# Computational notebook: a nanobody against an archaeal 4Fe-4S ferredoxin

Target, 4Fe-4S ferredoxin from Archaea: MYPIINKDYCKGCNLCVEVCPRRVFEKGMEITHRGYYAAVVKYKEQCTNFKIPNGGKPLCEICWLTCPEHAIEFKED

Starting nanobody, numbered sequentially along the chain: QVQLQESGGGLVQAGGSLRLSCAASGYTSSIGPMGWYRQAPGKEREFVAAIARSGYTVYADSVKGRFTISRDNAKNTVYLQMNSLKPEDTAVYYCAALSREYYPRKYWGQGTQVTVSS

A model of the two together, with the target as the first chain:
């Protein structure tokens, strides 16, 4: 289980970059069609939840709590 | 559904301390991270602190070293111990929680006023 960013919602505030304990996110370098530098998931395997099996309870979702645009979701394999 | 109820706000002199509490009720078994935001008059709501289900904590730079977030998972309650309070900490403090009942959803409390006088 790992985070993904929905570029349609993300406005590039970079709170997820600041708050992640495992430095999963980085500032984006490409402008979206909405004119924002959306954050990117660079190191999904460093996420605390990465080894949690599908349907399990996540241990850390701080990035999702803090995102003001609700642009972060967790993908299961 | 999750309901969040804050308590412990009030008026305090600068340098003083307050402890905020936020109790969650309803479908609490699906609650993941919990946290605190604040909003001063005429300003946007800003992040203060959050705590993951694992116990990992993060703080805004403006409160680091002065505020401590903690949680009691058995009581589904999050706490914010605020020490060395400053007039600029004056705001309505909101509890927030993330829950995965049917799909992921962020819940907010009603807010509690904290006023720090000089």
């Amino acid at each position: 289980m790992y985070p993904i960013i929905n570029k349609d919602y993300c406005k590039g505030c970079n709170l997820c970059v600041e708050v992640c304990p495992r430095r999963v996110f980085e500032k984006g370098m490409e402008i979206t069609h909405r004119g924002y530098y959306a954050a990117v998931v660079k190191y999904k395997e460093q996420c605390t939840n990465f080894k949690i099996p599908n349907g399990g309870k996540p241990l850390c979702e701080i990035c999702w709590l803090t995102c003001p645009e609700h642009a972060i979701e967790f993908k299961e394999d | 559904q999750v309901q969040l109820q804050e308590s412990g706000g009030g008026l305090v002199q600068a340098g003083g301390s307050l402890r905020l509490s936020c109790a969650a009720s309803g479908y609490t078994s699906s609650i993941g991270p919990m946290g605190w935001y604040r909003q001063a008059p005429g300003k946007e709501r800003e992040f203060v602190a959050a705590i993951a289900r694992s116990g990992y904590t993060v703080y805004a730079d403006s409160v680091k070293g002065r505020f401590t977030i903690s949680r009691d998972n058995a009581k589904n309650t999050v706490y914010l111990q605020m020490n060395s309070l400053k007039p600029e900490d004056t705001a309505v403090y909101y509890c927030a929680a993330l829950s995965r009942e049917y799909y992921p959803r962020k819940y907010w409390g009603q807010g509690t006023q904290v006023t720090v006088s000089s």

Every structure and every effect reported here is computed, the effects resting on how a prediction model rates the interface; nothing has been measured.

## 1. V58G/L98I

On the matter of V58G/L98I, predicted binding is unaffected, and the starting design stays the reference. V58 sits in CDR2 against target residues V19 and I62; G58 has no side chain and keeps only slight contact with them. In CDR3, L98 lies against the target's E61 and W64, while I98 contacts W64 and L65. Elsewhere, Y56 gains contact with the target's T48, S54 loses a backbone-to-backbone hydrogen bond with L59, and the binder's D61 comes near E18, a like charge. These small gains and losses may roughly cancel.

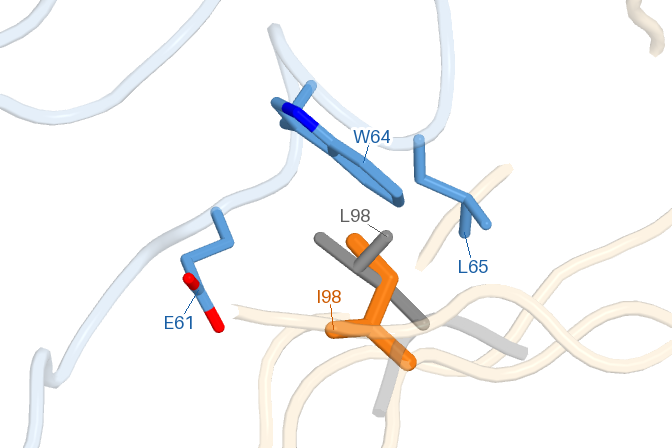
Close-up of L98I with target residues E61, W64 and L65; the old side chain is gray, the new one orange and the target blue. Throughout, dashed lines are the polar contacts of just the one model drawn; the text goes by what most predictions agree on, which may be fewer bonds.

## 2. A50Q/K106M

With A50Q/K106M, the association of this binder with the target is predicted to deteriorate, so the reference is unchanged. A50, in CDR2, lightly touches the target's I62 and L65. K106, in CDR3, has a side-chain hydrogen bond to the backbone of L65 and also rests against L65 and H70. The mutant's interface is not modelled with confidence, so its new contacts cannot be read. A likely factor is that methionine cannot replace the lysine's hydrogen bond, but Q50 puts a larger, polar group near a greasy surface, and the round does not separate the two.

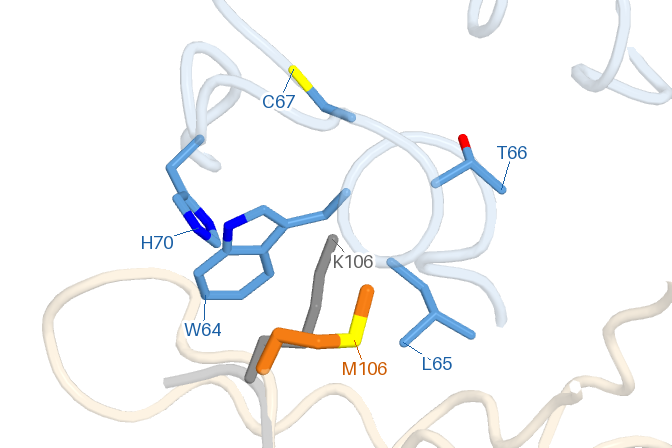
Close-up of K106M, laid onto the earlier design's pose, with target residues W64, L65, T66, C67 and H70.

## 3. G35M/Y56M

Binding of the target by this binder after G35M/Y56M is predicted to be worse, and the reference stands. G35 is a CDR1 residue in light contact with the target's L65; Y56 is a CDR2 residue lying against P21. Neither methionine has a reliable modelled position. M35 adds a long side chain where there was none, and crowding there is a possible cause. M56 gives up an aromatic ring beside P21, so it could contribute too.

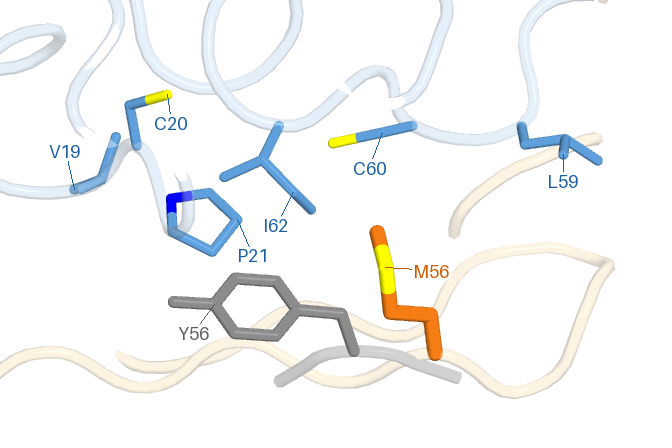
Close-up of Y56M with target residues V19, C20, P21, L59, C60 and I62.

## 4. I51V

Mutant I51V; target binding is predicted to be preserved, and the reference does not change. I51 is a CDR2 residue at the margin of the interface, with only a light touch on the target's I62. V51 keeps that same light touch. The two side chains are both branched and hydrophobic, differing by a single carbon, which probably explains why so little happens.

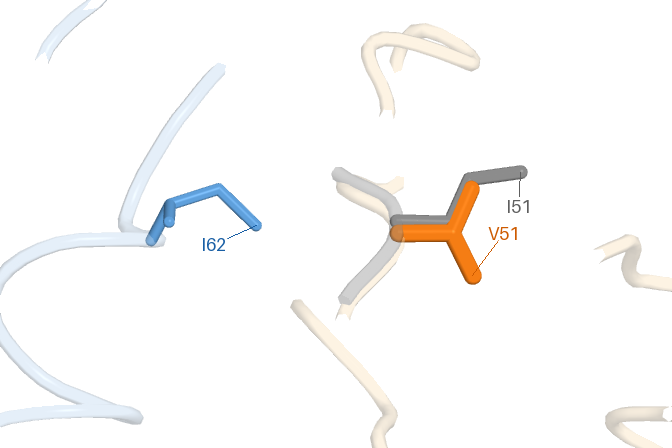
Close-up of I51V with target residue I62.

## 5. P33L/Y56F

Re: P33L/Y56F on this binder, it is predicted to bind the target more loosely, and the reference is kept. P33, in CDR1, lies against the target's E61 and L65. Y56, in CDR2, lies against P21. The model does not settle on a dependable arrangement for either replacement. F56 keeps the aromatic ring and loses only the hydroxyl, whereas L33 swaps a compact ring for a longer, flexible side chain. The larger change is at position 33, but the contacts do not show which mutation is responsible.

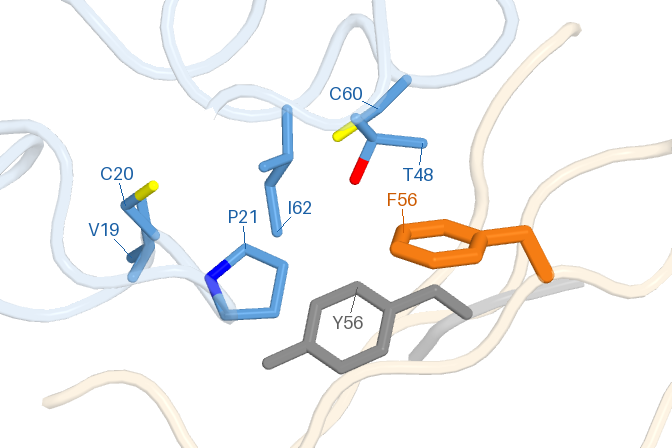
Close-up of Y56F with target residues V19, C20, P21, T48, C60 and I62.

## 6. Y56M/L98I

Binding affinity following Y56M/L98I turns out unchanged in the prediction, and the same reference carries on. Y56 contacts the target's P21 from CDR2, and L98 contacts E61 and W64 from CDR3. The new interface is too uncertain to describe contact by contact. Still, Y56M is tolerated here, while in round 3 it accompanied a loss. That suggests G35M did the harm in round 3, unless L98I compensates for M56 in this one.

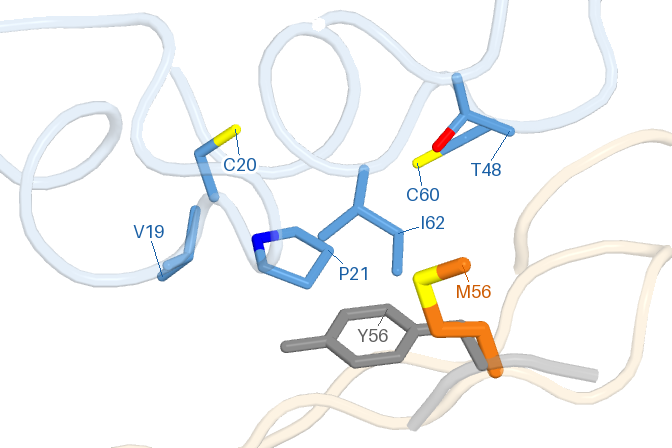
Close-up of Y56M with target residues V19, C20, P21, T48, C60 and I62.

## 7. G35R/Y56I

On the matter of G35R/Y56I, predicted binding suffers, and the reference remains the starting design. G35 again has its light contact with the target's L65, and Y56 its contact with P21. The modelled pose of the mutant is unreliable. R35 brings both length and positive charge to a tight spot beside a hydrophobic residue, a plausible reason for the loss. I56 also removes the aromatic ring, and its share cannot be told apart.

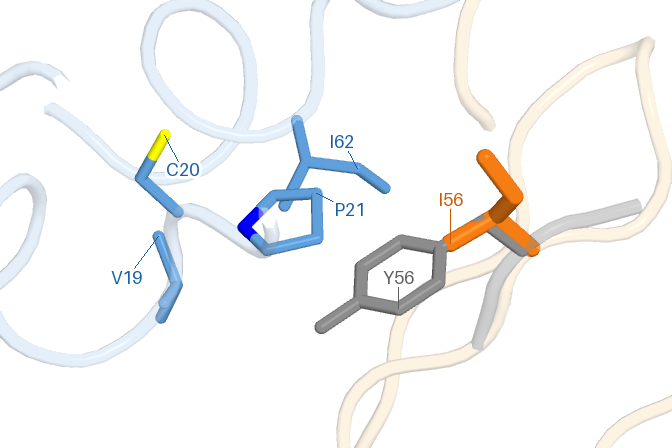
Close-up of Y56I, laid onto the earlier design's pose, with target residues V19, C20, P21 and I62.

## 8. P33A/R53S/V58G/L98I

With P33A/R53S/V58G/L98I, the association of this binder with the target is predicted to improve, and this design becomes the reference. In CDR1, P33 touches the target's E61 and L65; A33 keeps both contacts and adds a hydrogen bond from its backbone to E61. In CDR2, R53 sits near K57, a like charge. S53 instead forms hydrogen bonds to E61, through both backbone and side chain, and a side-chain one to the backbone of L59.

G58 and I98 behave as in round 1, where the pair alone changed nothing. The gain therefore points to P33A and R53S, together or singly, perhaps through the new hydrogen bonds and the relief of charge repulsion. F47 also reaches V19, and the binder's D61 gains a backbone hydrogen bond to E18, while S29 loses its own to K57.

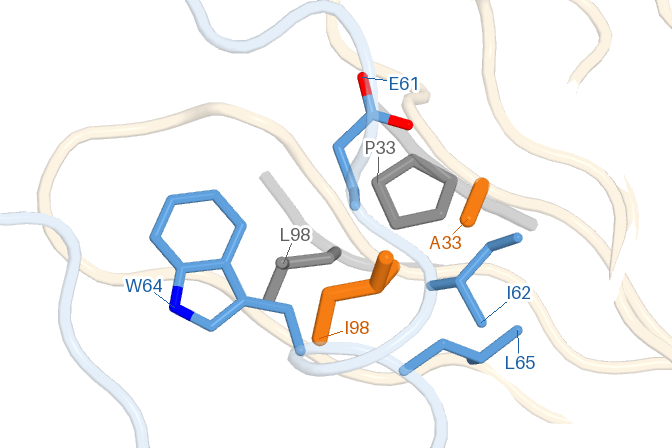
Close-up of P33A and L98I with target residues E61, I62, W64 and L65.

## 9. I51V/S53D

Binding of the target by this binder after I51V/S53D is predicted to deteriorate, and the round 8 design stays the reference. V51 keeps the light touch on the target's I62. S53 gives up its hydrogen bonds to E61 and to the backbone of L59, and D53 instead faces E61 with a like charge. S54 also loses its backbone pairing with L59, and A52 its contact with I62, though R100 gains a hydrogen bond to the backbone of P58. Since I51V alone was neutral in round 4, on the earlier reference, S53D is the probable cause, with repulsion between two acids the simplest reading.

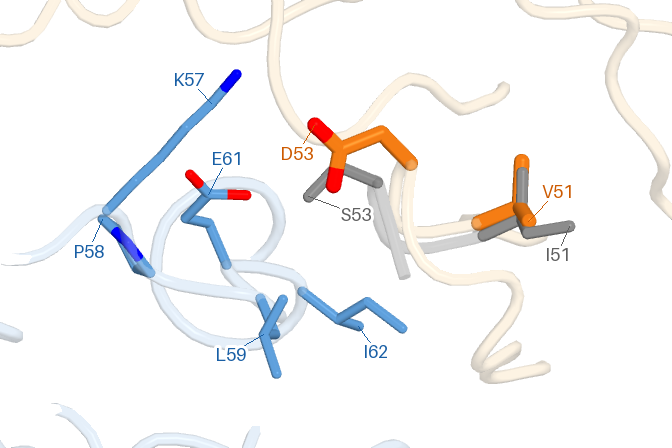
Close-up of S53D and I51V with target residues K57, P58, L59, E61 and I62.

## 10. A50K/T57P/Y59W/R100G

Mutant A50K/T57P/Y59W/R100G; target binding is predicted to be greatly diminished, and the reference holds. In CDR2, A50 rests on the target's I62, T57 lightly touches V19, P21 and I62, and Y59 lightly touches E18 and V19. In CDR3, R100 lies against E61 but also near K57, a like charge. No trustworthy interface is modelled for the mutant. K50 places a long charged chain by hydrophobic I62, which may be costly, but four mutations arrive together and none can be singled out.

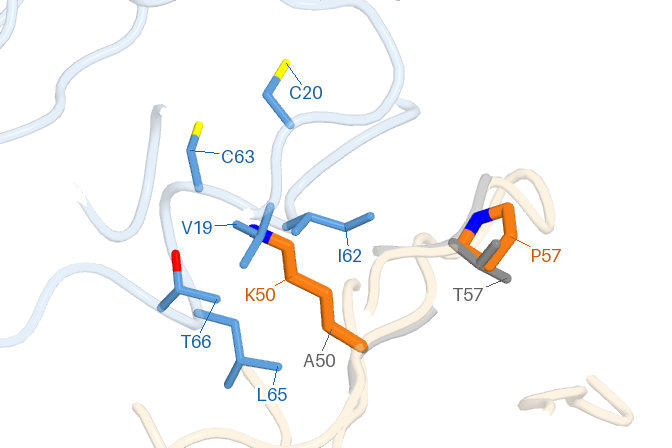
Close-up of A50K and T57P, laid onto the earlier design's pose, with target residues V19, C20, I62, C63, L65 and T66.

## 11. G35R/G58P/Y59F/P104R

Re: G35R/G58P/Y59F/P104R on this binder, it is predicted to bind the target far more loosely, and the reference is not replaced. G35 touches the target's L65 lightly, G58 does the same with V19 and I62, and Y59 with E18 and V19. P104, in CDR3, sits against the ring of W64. The positions of the replacements cannot be trusted. R35 and R104 both put bulky charge where small or hydrophobic residues were, a likely burden, though the blame cannot be divided.

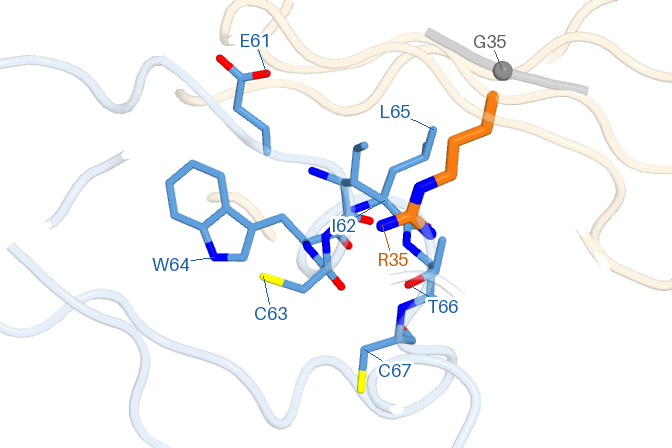
Close-up of G35R, laid onto the earlier design's pose, with target residues E61, I62, C63, W64, L65, T66 and C67.

## 12. Y56E

Binding affinity following Y56E turns out much higher in the prediction, and Y56E joins the reference. In CDR2, Y56 lies against the target's P21 and T48. E56 keeps both neighbors, adds contact with R22 and forms a hydrogen bond to T48. Nearby, S53 exchanges its side-chain hydrogen bond to the backbone of L59 for a backbone-to-backbone one, and S54 loses a side-chain bond to that same backbone. As the only mutation made, Y56E accounts for the whole gain. The likely reason is a negative charge beside R22 together with the bond to T48, which methionine, phenylalanine and isoleucine could not supply.

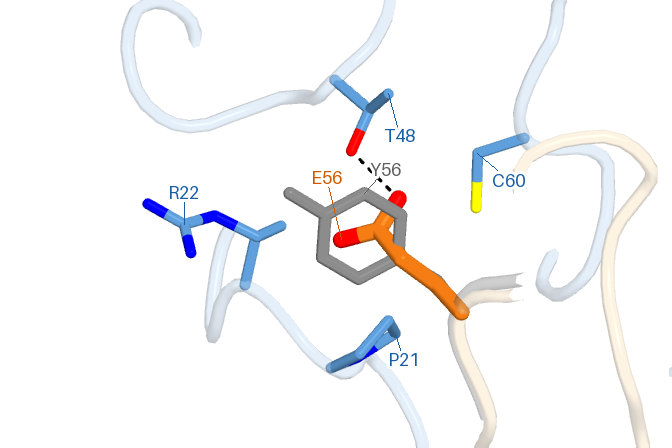
Close-up of Y56E with target residues P21, R22, T48 and C60.

## 13. R100V/Y102D

On the matter of R100V/Y102D, predicted binding improves, and the pair is carried into the reference. In CDR3, R100 lies against the target's E61, while V100 moves to the hydrophobic face of W64. Position 102 has no lasting contact with the target either before or after. Y103 now rests on W64 and forms a side-chain hydrogen bond to the backbone of I72; P104 shifts from W64 to H70, and I98 leaves W64. The better use of W64 by V100 and Y103 may explain the gain, though D102 could help by reshaping the loop.

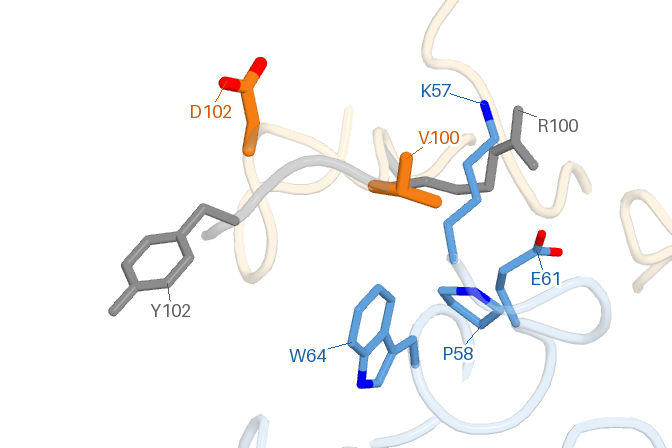
Close-up of R100V and Y102D with target residues K57, P58, E61 and W64.

## 14. A33P/T57E/Y103F/P104A

With A33P/T57E/Y103F/P104A, the association of this binder with the target is predicted to deteriorate severely, and the reference stays put. P33 still touches the target's E61 and L65 but loses the backbone hydrogen bond to E61. E57 keeps the light contacts T57 had with V19, P21 and I62. F103 holds on to W64 and gains P58, but loses E73 and the hydrogen bond to the backbone of I72. A104 no longer reaches H70, and V100 leaves W64. The lost hydrogen bonds fit the chemistry, since proline has no backbone N-H and phenylalanine no hydroxyl, but the damage cannot be assigned to one mutation.

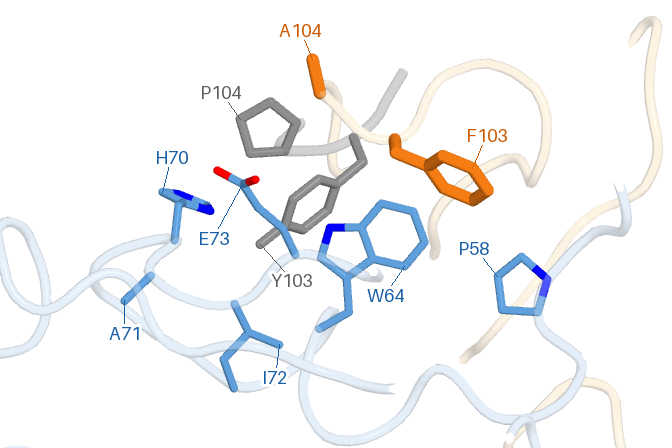
Close-up of Y103F and P104A with target residues P58, W64, H70, A71, I72 and E73.

## 15. G58L

Binding of the target by this binder after G58L is predicted to be far worse, and the reference is retained. G58, in CDR2, just brushes the target's V19 and I62. Leucine is hydrophobic like those neighbors, yet the model finds no convincing placement for the mutant. Here a single mutation carries the full loss. Its bulk is the probable problem: the starting valine was smaller, and it sat among different neighboring residues.

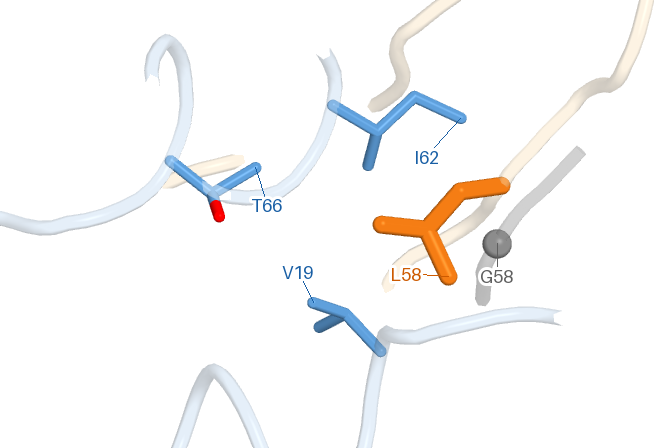
Close-up of G58L with target residues V19, I62 and T66.

## 16. S53P/S54W/Y59L/P104M

Mutant S53P/S54W/Y59L/P104M; target binding is predicted to be strongly diminished, and the reference is unchanged. S53 and S54 both pair backbone-to-backbone with the target's L59 and rest against it, and S53 also bonds to E61. Y59 lightly touches E18 and V19, and P104 lies on H70. The mutant's contacts are not modelled reliably. P53 lacks a backbone N-H and W54 is far larger than serine, so disruption of this closely paired stretch is likely, but the separate effects are unknown.

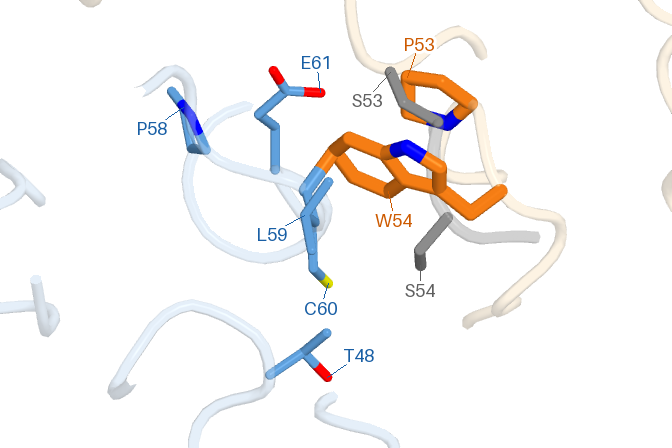
Close-up of S54W and S53P with target residues T48, P58, L59, C60 and E61.

## The final design

The best design overall is the round 13 reference, predicted to bind far better than the start. It carries P33A/R53S/Y56E/V58G/L98I/R100V/Y102D.

Final nanobody: QVQLQESGGGLVQAGGSLRLSCAASGYTSSIGAMGWYRQAPGKEREFVAAIASSGETGYADSVKGRFTISRDNAKNTVYLQMNSLKPEDTAVYYCAAISVEDYPRKYWGQGTQVTVSS

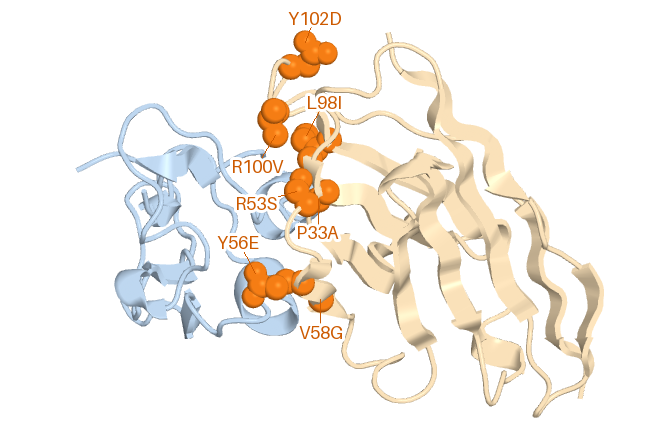
The whole final complex, with the target pale blue, the binder pale orange and the side chains that differ from the start shown as orange spheres.

## What this target wants from a binder

The predictions favor a CDR2 that is small and polar where it meets the target's L59 and E61. S53 and S54 suit that stretch. An acid at 53 probably meets repulsion from E61, and proline at 53 or tryptophan at 54 appears only in a failed combination.

Position 56 gives the clearest lesson: glutamate, near R22 and bonded to T48, is favored over tyrosine, and none of the hydrophobic replacements tried there brings a gain. Position 58 favors glycine over leucine in the final setting; valine and glycine look interchangeable only in the starting design, alongside L98I. Alanine at 50 sits well on I62, and larger polar or charged residues there appear only in losing rounds.

In CDR1, alanine at 33 keeps contact with E61 and L65 and allows a backbone hydrogen bond that proline cannot make. Glycine at 35 seems best left alone, since every round that enlarges it is predicted to lose, always with other mutations present.

In CDR3, the exposed ring of W64 favors hydrophobic and aromatic company, here V100 and Y103. The hydroxyl of Y103 also reaches the backbone of I72, so tyrosine looks preferable to phenylalanine. P104 rests on H70, and its replacements all fall in losing combinations. K106 bonds to the backbone of L65, and its one replacement, by methionine, comes in a losing pair.

Overall, the predictions favor hydrophobic contact around I62, W64 and L65, hydrogen bonds along L59 to E61, and a negative charge near R22. They advise against bulk in the tight spots and against acids facing E61.